Target, a HicB-like antitoxin domain from Bacteria: MGKRKVDLKYRLEINWSPEDSCYVVNVPELPGCVTHGDSPEHAVKMAEEAIDAYIESLKARKLPVPKPMSEKQFSGKIPLRIDPVLHRDLAIKANIQGLSLNRLIEQKLKKTG
Starting binder, an antibody Fv of paired VH and VL: VH: EVQLQQSGAELVKPGASVKLSCTASGFTSKVNLSHWVKQRPEQGLEWIGRIDLNFGFAKYDPKFQGKATITADTSSNTAYLQLSSLTSEDTAVYYCARRPSSRYWGQGTTLTVSS VL: DIVLTQSQKFMSTSVGDRVSVTCKASQNVYSSVAWYQQKPGQSPKALIYSATKRASGVPDRFTGSGSGTDFTLTISNVQSEDLAEYFCQQVFSFPYTFGGGTKLEIK

This is the structural model for those sequences.
Amino acid sequence: MGKRKVDLKYRLEINWSPEDSCYVVNVPELPGCVTHGDSPEHAVKMAEEAIDAYIESLKARKLPVPKPMSEKQFSGKIPLRIDPVLHRDLAIKANIQGLSLNRLIEQKLKKTG
Amino acid sequence: EVQLQQSGAELVKPGASVKLSCTASGFTSKVNLSHWVKQRPEQGLEWIGRIDLNFGFAKYDPKFQGKATITADTSSNTAYLQLSSLTSEDTAVYYCARRPSSRYWGQGTTLTVSS
Amino acid sequence: DIVLTQSQKFMSTSVGDRVSVTCKASQNVYSSVAWYQQKPGQSPKALIYSATKRASGVPDRFTGSGSGTDFTLTISNVQSEDLAEYFCQQVFSFPYTFGGGTKLEIK
């Protein structure tokens, strides 16, 4: 039963699928939660039911339920794994510029967007 | 081309269980729903339930809760309908349907429950 | 459960005519209605999805219309091969119920 407006705090990505002739809904904050609808309104309705089922499955398996991004607090700490060659190149550039690796990475990220 | 092939006709006695199958070929969508529909003689179509092969969860019409069990084998692209404690009311043709909105239908499987 | 009512159980028409099959939902289902054709001895075949969109390979003479609670399948220029039973189905909310069907006879 799709009845929970509170459960719509997760992001929904809705795209037309020409191959399937329907709207496909991905819920990026719930990995593997995918559904569909024949109209945008139907797709949202189906997403509510898919999210409820996904969450019920996690609870039944005693697994943690991911929090929506809208409800998360952000510390600014990101564990980062990158290609070792890129890591070395960034470390060299940071040293030449007198910056910490974190500071250089932050500057580059701000510049893109 | 999507094709749905259902298992053959079944003649079973009351009280038994049966497991019907539906195998899809040519189906490559990320959204993969299998529906089961019952049609009794001189009666319309009844939606039994569906399974999302990506999740593995089934949803049922409450009238079929406890009677029907829908499962799937994603590797063989096959959905199953198990019916338990069979009675004469279970005599019907059973259809599988695939994709969102049941756009592809199998040929049907006739189940006869007779003593 | 959302009840779909097809008020006419039987309809009779002639080749070349225009006929309309109706379906009324007991509550708002927006455009989440499908139509199926079932010829004698065959499995159902999808005709219309999302109330108005033709499924692949369905002739242009089949058109769907309506939204909310009132839906119509119109067959223009009826052909002899259109002898079948026609069902509506709502796909808005579980359980995905069907209408009772309308049998179309061709004179």

HicB-family antitoxins neutralize the HicA toxins they are paired with. The site here has two faces. One is a strand and its neighboring loops, with nonpolar V24 and V34 close to C22, T35 and H36, and with acidic E19, D20 and D38 at the edges. The other is a helix running from H42 to A60, where small alanines (A50, A53) sit among K45, M46 and acidic E49 and E56. Nothing below was measured: the structures are modelled, and each effect on binding is judged in silico from a model's interface score. Residues are numbered sequentially along each chain. The starting pair has no reliable modelled pose, so its contacts are unknown.

What happens if the first variant makes two VL residues smaller and more polar, Y49→S + F92→T? Y49 is a framework residue and F92 sits in CDR-L3; neither has a contact that can be trusted yet.

Prediction: the variant ranks level with the start, which remains the current lead. The new pose is no more reliable than the old one, so the contacts cannot say why.

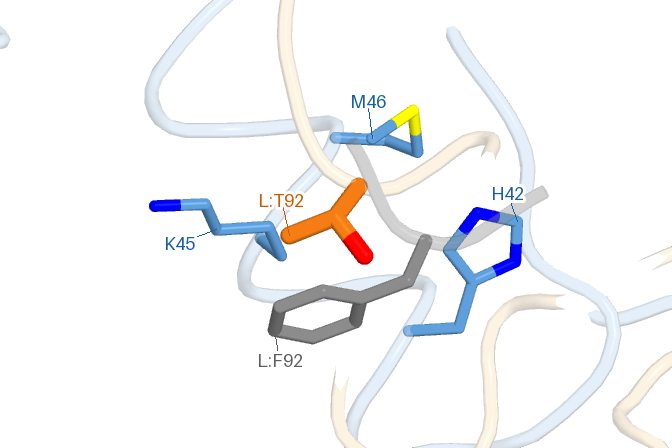
VL F92→T, with the old side chain in gray, the new one in orange, and target residues H42, K45 and M46 in blue. Each close-up shows one of several predicted models, with close polar atoms joined by dashes; the text follows the consensus of the predictions, so the two can differ.

What if VL Y49 becomes a longer polar residue instead, Y49→Q? The tyrosine still has no dependable contact to lose.

Prediction: this variant is superior by the score and becomes the current lead. Q49 now hydrogen-bonds to the backbone of target S21. Glutamine's polar amide probably suits exposed backbone.

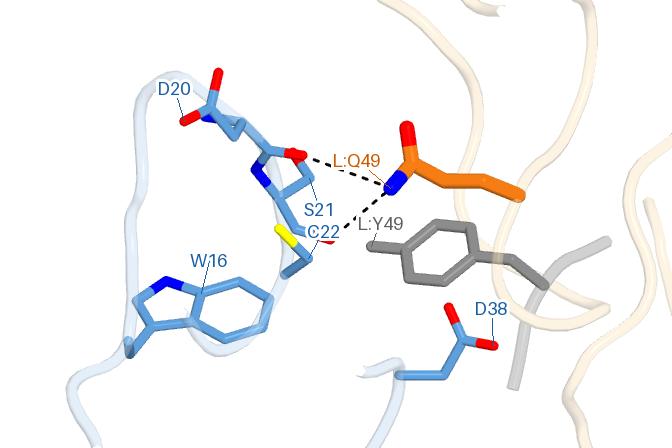
VL Y49→Q beside target residues W16, D20, S21, C22 and D38.

Can two tyrosines serve the site, one in each chain? The substitutions are VH D52→Y + VL F92→Y. In CDR-H2, D52 only grazes target V34. In CDR-L3, F92 lies against H42 and K45, and its backbone hydrogen-bonds to H42.

Prediction: the pair is expected to bind far more tightly and is the new current lead. VH Y52 hydrogen-bonds to T35 and rests on T35 and A50, while VL Y92 keeps the contacts F92 had. The visible gain is therefore at VH 52, where an aromatic ring probably suits this surface better than a charged aspartate, but the two substitutions were not separated.

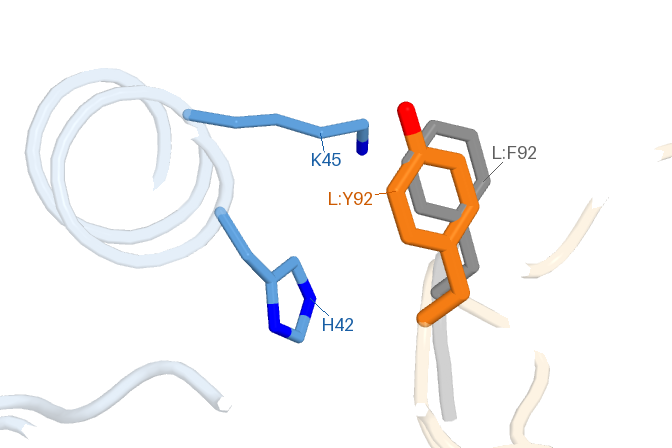
VL F92→Y beside target residues H42 and K45.

How does the current lead respond to VH N54→D + VL Y92→L? N54, in CDR-H2, sits against G32 and hydrogen-bonds to its backbone. Y92 covers H42 and K45, with a backbone hydrogen bond to H42.

Prediction: the variant is inferior by the score, and the lead stays. D54 has no steady contact, and L92 keeps only K45. VL S32, Q49 and S50 also lose hydrogen bonds, although VH S101 gains one to D38 and VL V91 now meets H42. Leucine lacks tyrosine's aromatic ring, a likely part of the loss, but the share of each substitution is unknown.

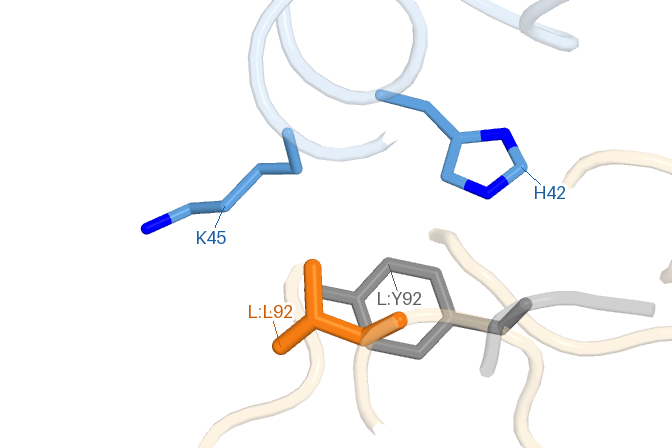
VL Y92→L beside target residues H42 and K45.

Does CDR-H3 need its proline? The variant is VH P100→Q. P100 nestles against D20, C22 and H36.

Prediction: it is predicted to bind much more weakly, so P100 stays. Q100 gains a backbone hydrogen bond to H36 and touches H36 and M46, but it leaves D20 and C22. Contacts from VH V31, VH N54 and VL S32 disappear too. Glutamine is more flexible than proline, which may unsettle the loop.

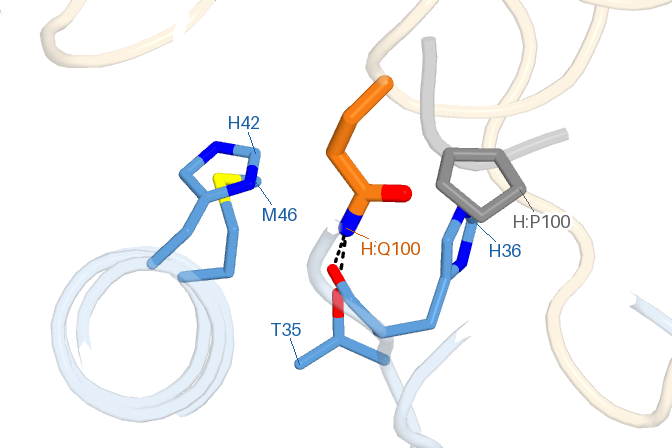
VH P100→Q, with the old binder laid onto the new pose, near target residues T35, H36, H42 and M46.

What does the hydroxyl of VL Y30 contribute? Y30→F removes it from a CDR-L1 residue that has no steady contact with the target.

Prediction: there is no real change by the score, and the current lead is kept. F30 has no steady contact either. VH R50 and Y52 both pick up contacts with E49 in this model, but without a visible benefit. The position probably lies outside the interface.

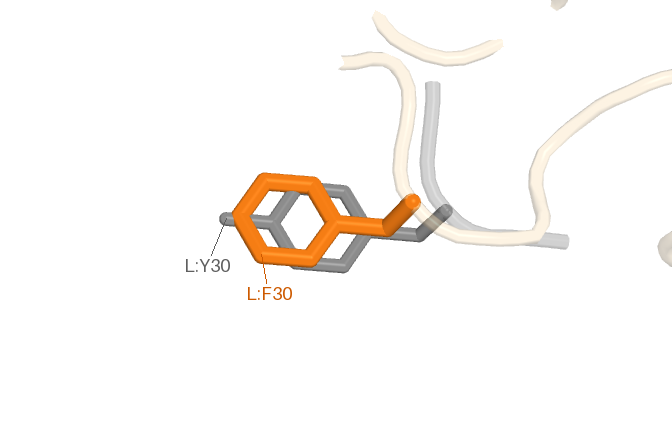
VL Y30→F, with no target residue close enough to be drawn.

Does the shape of a nonpolar side chain matter in CDR-H1? VH L33→I swaps leucine for its branched isomer. L33 makes only a glancing contact with H36.

Prediction: the variant is predicted to bind better and becomes the current lead. I33 touches T35 and H36, still lightly. VH R50 gains a salt bridge with E49, while Y52 loses its contacts with T35. The new charge pairing may help, though these mixed changes do not settle the reason.

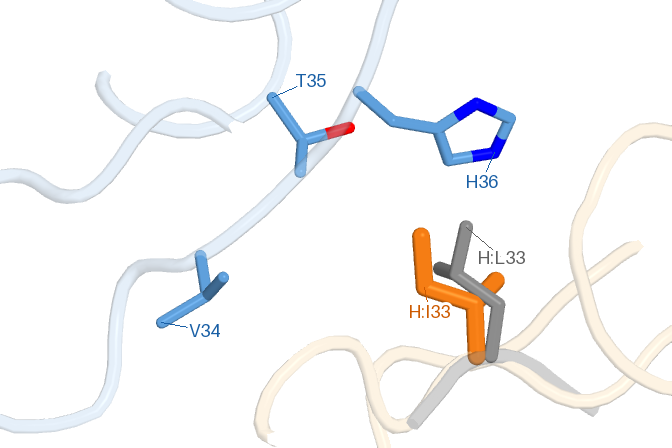
VH L33→I beside target residues V34, T35 and H36.

With I33 in place, is VH P100→Q viewed any differently? In this lead, P100 rests on D20.

Prediction: again the variant is far inferior by the score, and the lead is unchanged. Q100 repeats its backbone hydrogen bond to H36 and lies against that residue, but hydrogen bonds from VH N54, VL Q49 and VL Y92 are lost. The same inference holds: a more flexible residue probably suits this loop poorly.

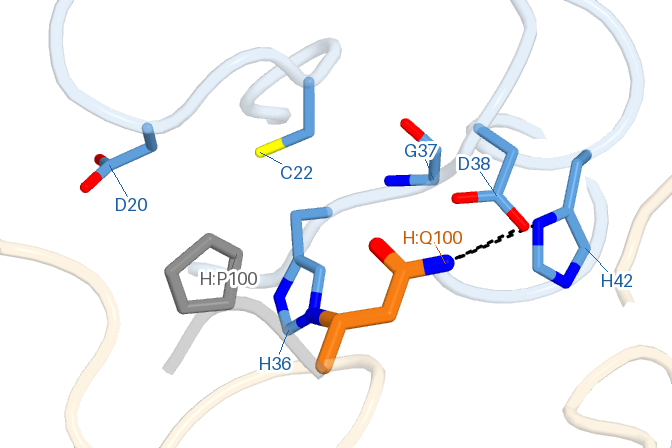
VH P100→Q near target residues D20, C22, H36, G37, D38 and H42.

How much rests on the side chain of VL Y92? Y92→G takes it away entirely. The tyrosine covers H42 and K45, with its backbone hydrogen-bonded to H42.

Prediction: binding is expected to be much weaker, and Y92 stays in the lead. G92 merely skims H42 and M46. VL Q49 loses its hydrogen bond to the backbone of D20, while VH T28 gains one to E19. With no side chain, glycine has little to cover the helix with.

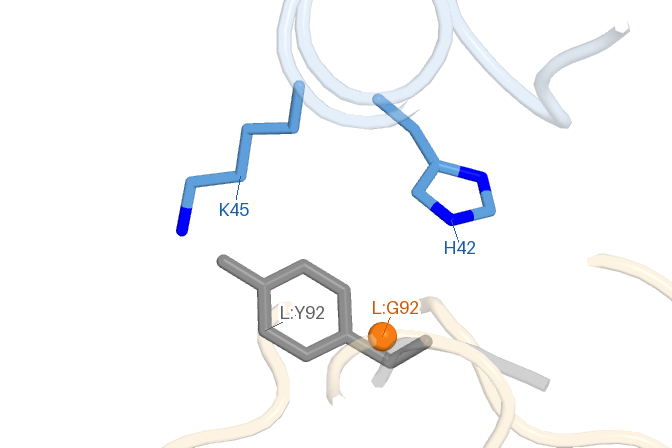
VL Y92→G beside target residues H42 and K45.

Is VL Y30→F still neutral in the newer lead? Y30 again has no steady contact.

Prediction: the two are on a par by the score, and the lead stands. F30 finds no steady contact, which fits a position away from the interface.

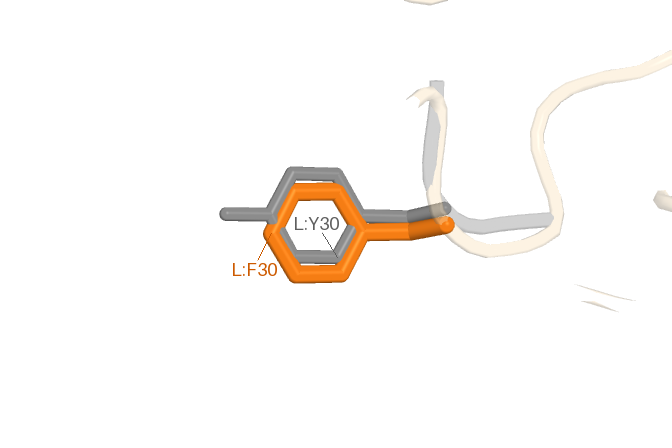
VL Y30→F, again with no target residue near enough to be drawn.

Can CDR-H2 give up two aromatic rings at once, with VH Y52→L + F57→G? Y52 lies on A50 and A53; F57 covers A53, E56 and S57.

Prediction: the variant scores about the same, so the current lead remains. L52 keeps A50, and G57 just reaches A53. Leucine is still nonpolar, which may suit the alanines, but the lost contact area has no matching penalty, and the contacts do not explain that.

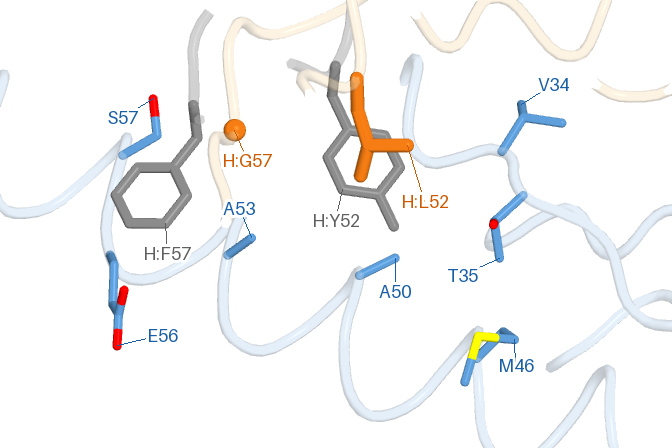
VH Y52→L and F57→G beside target residues V34, T35, M46, A50, A53, E56 and S57.

What if Y52→L is paired with a change in the other chain, VH Y52→L + VL F94→Y? Y52 still lies on A50 and A53, while F94, in CDR-L3, lightly meets E49.

Prediction: this pair is predicted to bind far worse, and the lead does not change. L52 now only grazes G32 and V34, and Y94 settles on M46. VH F55 and P100 gain contacts, but VH V31 loses T35 and H36, and N54 loses its hydrogen bond to the backbone of G32. Y52→L was tolerated beside F57→G, so F94→Y or the combination is suspect; neither was isolated.

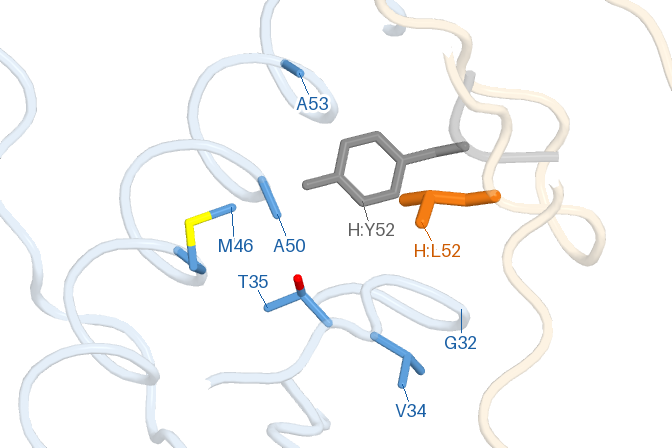
VH Y52→L beside target residues G32, V34, T35, M46, A50 and A53.

Can VL take S32→N + Y92→M? S32, in CDR-L1, hydrogen-bonds to D38 and H42. Y92 keeps its place over H42 and K45.

Prediction: the variant is far inferior by the score, and the lead holds. N32 lies against H42 without those hydrogen bonds, and M92 hardly meets K45. VH Y52 and VL K53 gain hydrogen bonds, while VL Q49 and S50 lose theirs. Methionine has no aromatic ring, a plausible weakness, but the effect of S32→N cannot be separated.

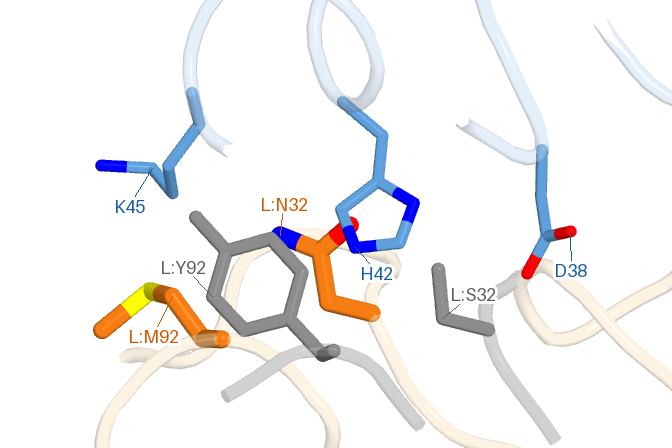
VL S32→N and Y92→M beside target residues D38, H42 and K45.

What if position 32 turns nonpolar while position 94 turns polar, VL S32→I + F94→N? S32 hydrogen-bonds to D38 and H42; F94 has a slight contact with E49.

Prediction: the variant is superior by the score and becomes the current lead. I32 lies against H42, and N94 still meets E49 only slightly. VL Q49 loses its hydrogen bonds to the backbones of D20 and S21, but VH K59 gains a salt bridge with E56. That pairing of opposite charges may help; which substitution matters more is unknown.

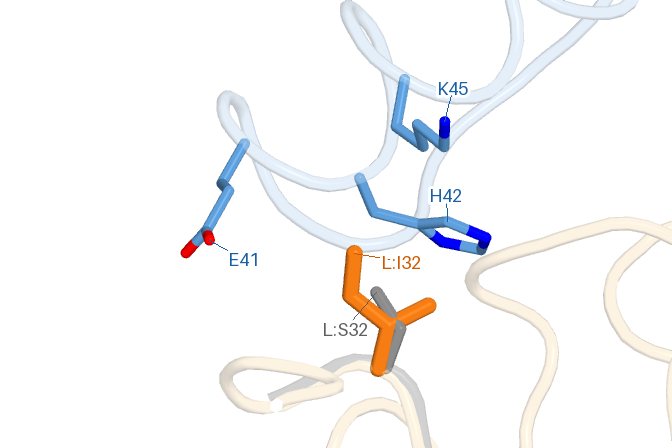
VL S32→I, with the old binder laid onto the new pose, near target residues E41, H42 and K45.

Does VH K30 need its charge? K30→T shortens a CDR-H1 residue that just reaches V34.

Prediction: the score barely distinguishes the two, and K30 stays. T30 makes faint contact with V24 and V34. With so little contact either way, the side chain probably matters little here.

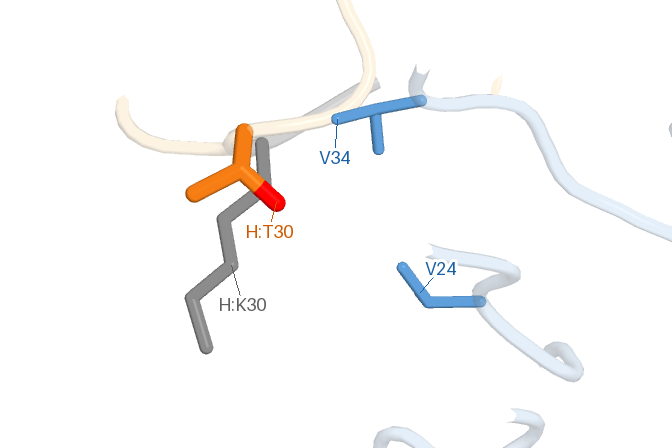
VH K30→T beside target residues V24 and V34.

The best design overall is therefore the current lead, carrying VH L33→I + D52→Y and VL S32→I + Y49→Q + F92→Y + F94→N. It is predicted to bind far better than the start, with a confident modelled interface. Whether it truly binds is unknown.
Final binder, VH and VL: VH: EVQLQQSGAELVKPGASVKLSCTASGFTSKVNISHWVKQRPEQGLEWIGRIYLNFGFAKYDPKFQGKATITADTSSNTAYLQLSSLTSEDTAVYYCARRPSSRYWGQGTTLTVSS VL: DIVLTQSQKFMSTSVGDRVSVTCKASQNVYSIVAWYQQKPGQSPKALIQSATKRASGVPDRFTGSGSGTDFTLTISNVQSEDLAEYFCQQVYSNPYTFGGGTKLEIK

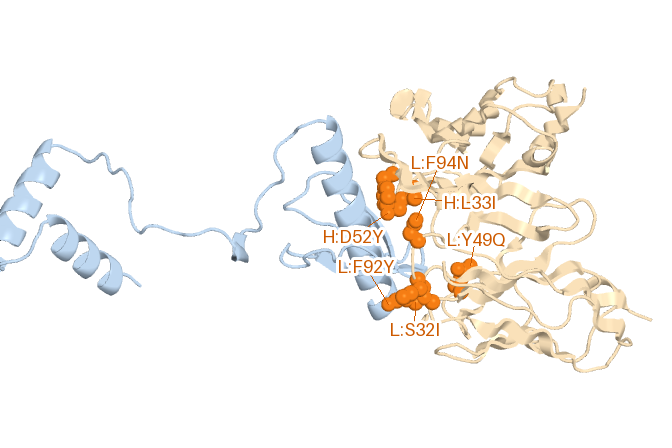
The whole final complex, with the target in pale blue, the binder in pale orange, and the side chains that differ from the start as orange spheres.

What does this target want from a binder? On the helix, the predictions favor nonpolar or aromatic cover over the alanines, supplied by VH Y52, F55 and F57, with basic R50 and K59 paired to acidic E49 and E56. Y52 and F57 are not strictly required, since losing both together costs nothing by the score. On the strand face, VH V31 and I33 give nonpolar contact around V24, T35 and H36, R99 answers acidic D20, and N54 hydrogen-bonds to the backbone of G32. Of these, only I33 and N54 were varied, and N54 only alongside another change.

The firmest lessons concern two positions. VH P100 is best left alone, since glutamine is heavily penalized in two different leads. VL 92 favors tyrosine: glycine alone is far worse, and leucine and methionine both appear in weaker pairs. Phenylalanine makes the same contacts, so the value of the hydroxyl itself is unproven.

Other advice is more tentative. Nonpolar I32 and polar N94 in VL do well together, while Y94 and N32 appear only in poor combinations. VL Q49 helped when introduced, yet it has no listed contact in the final model. VL Y30 and VH K30 look like places where changes cost little and gain little. The predictions favor avoiding a flexible residue at VH 100 and a missing side chain at VL 92.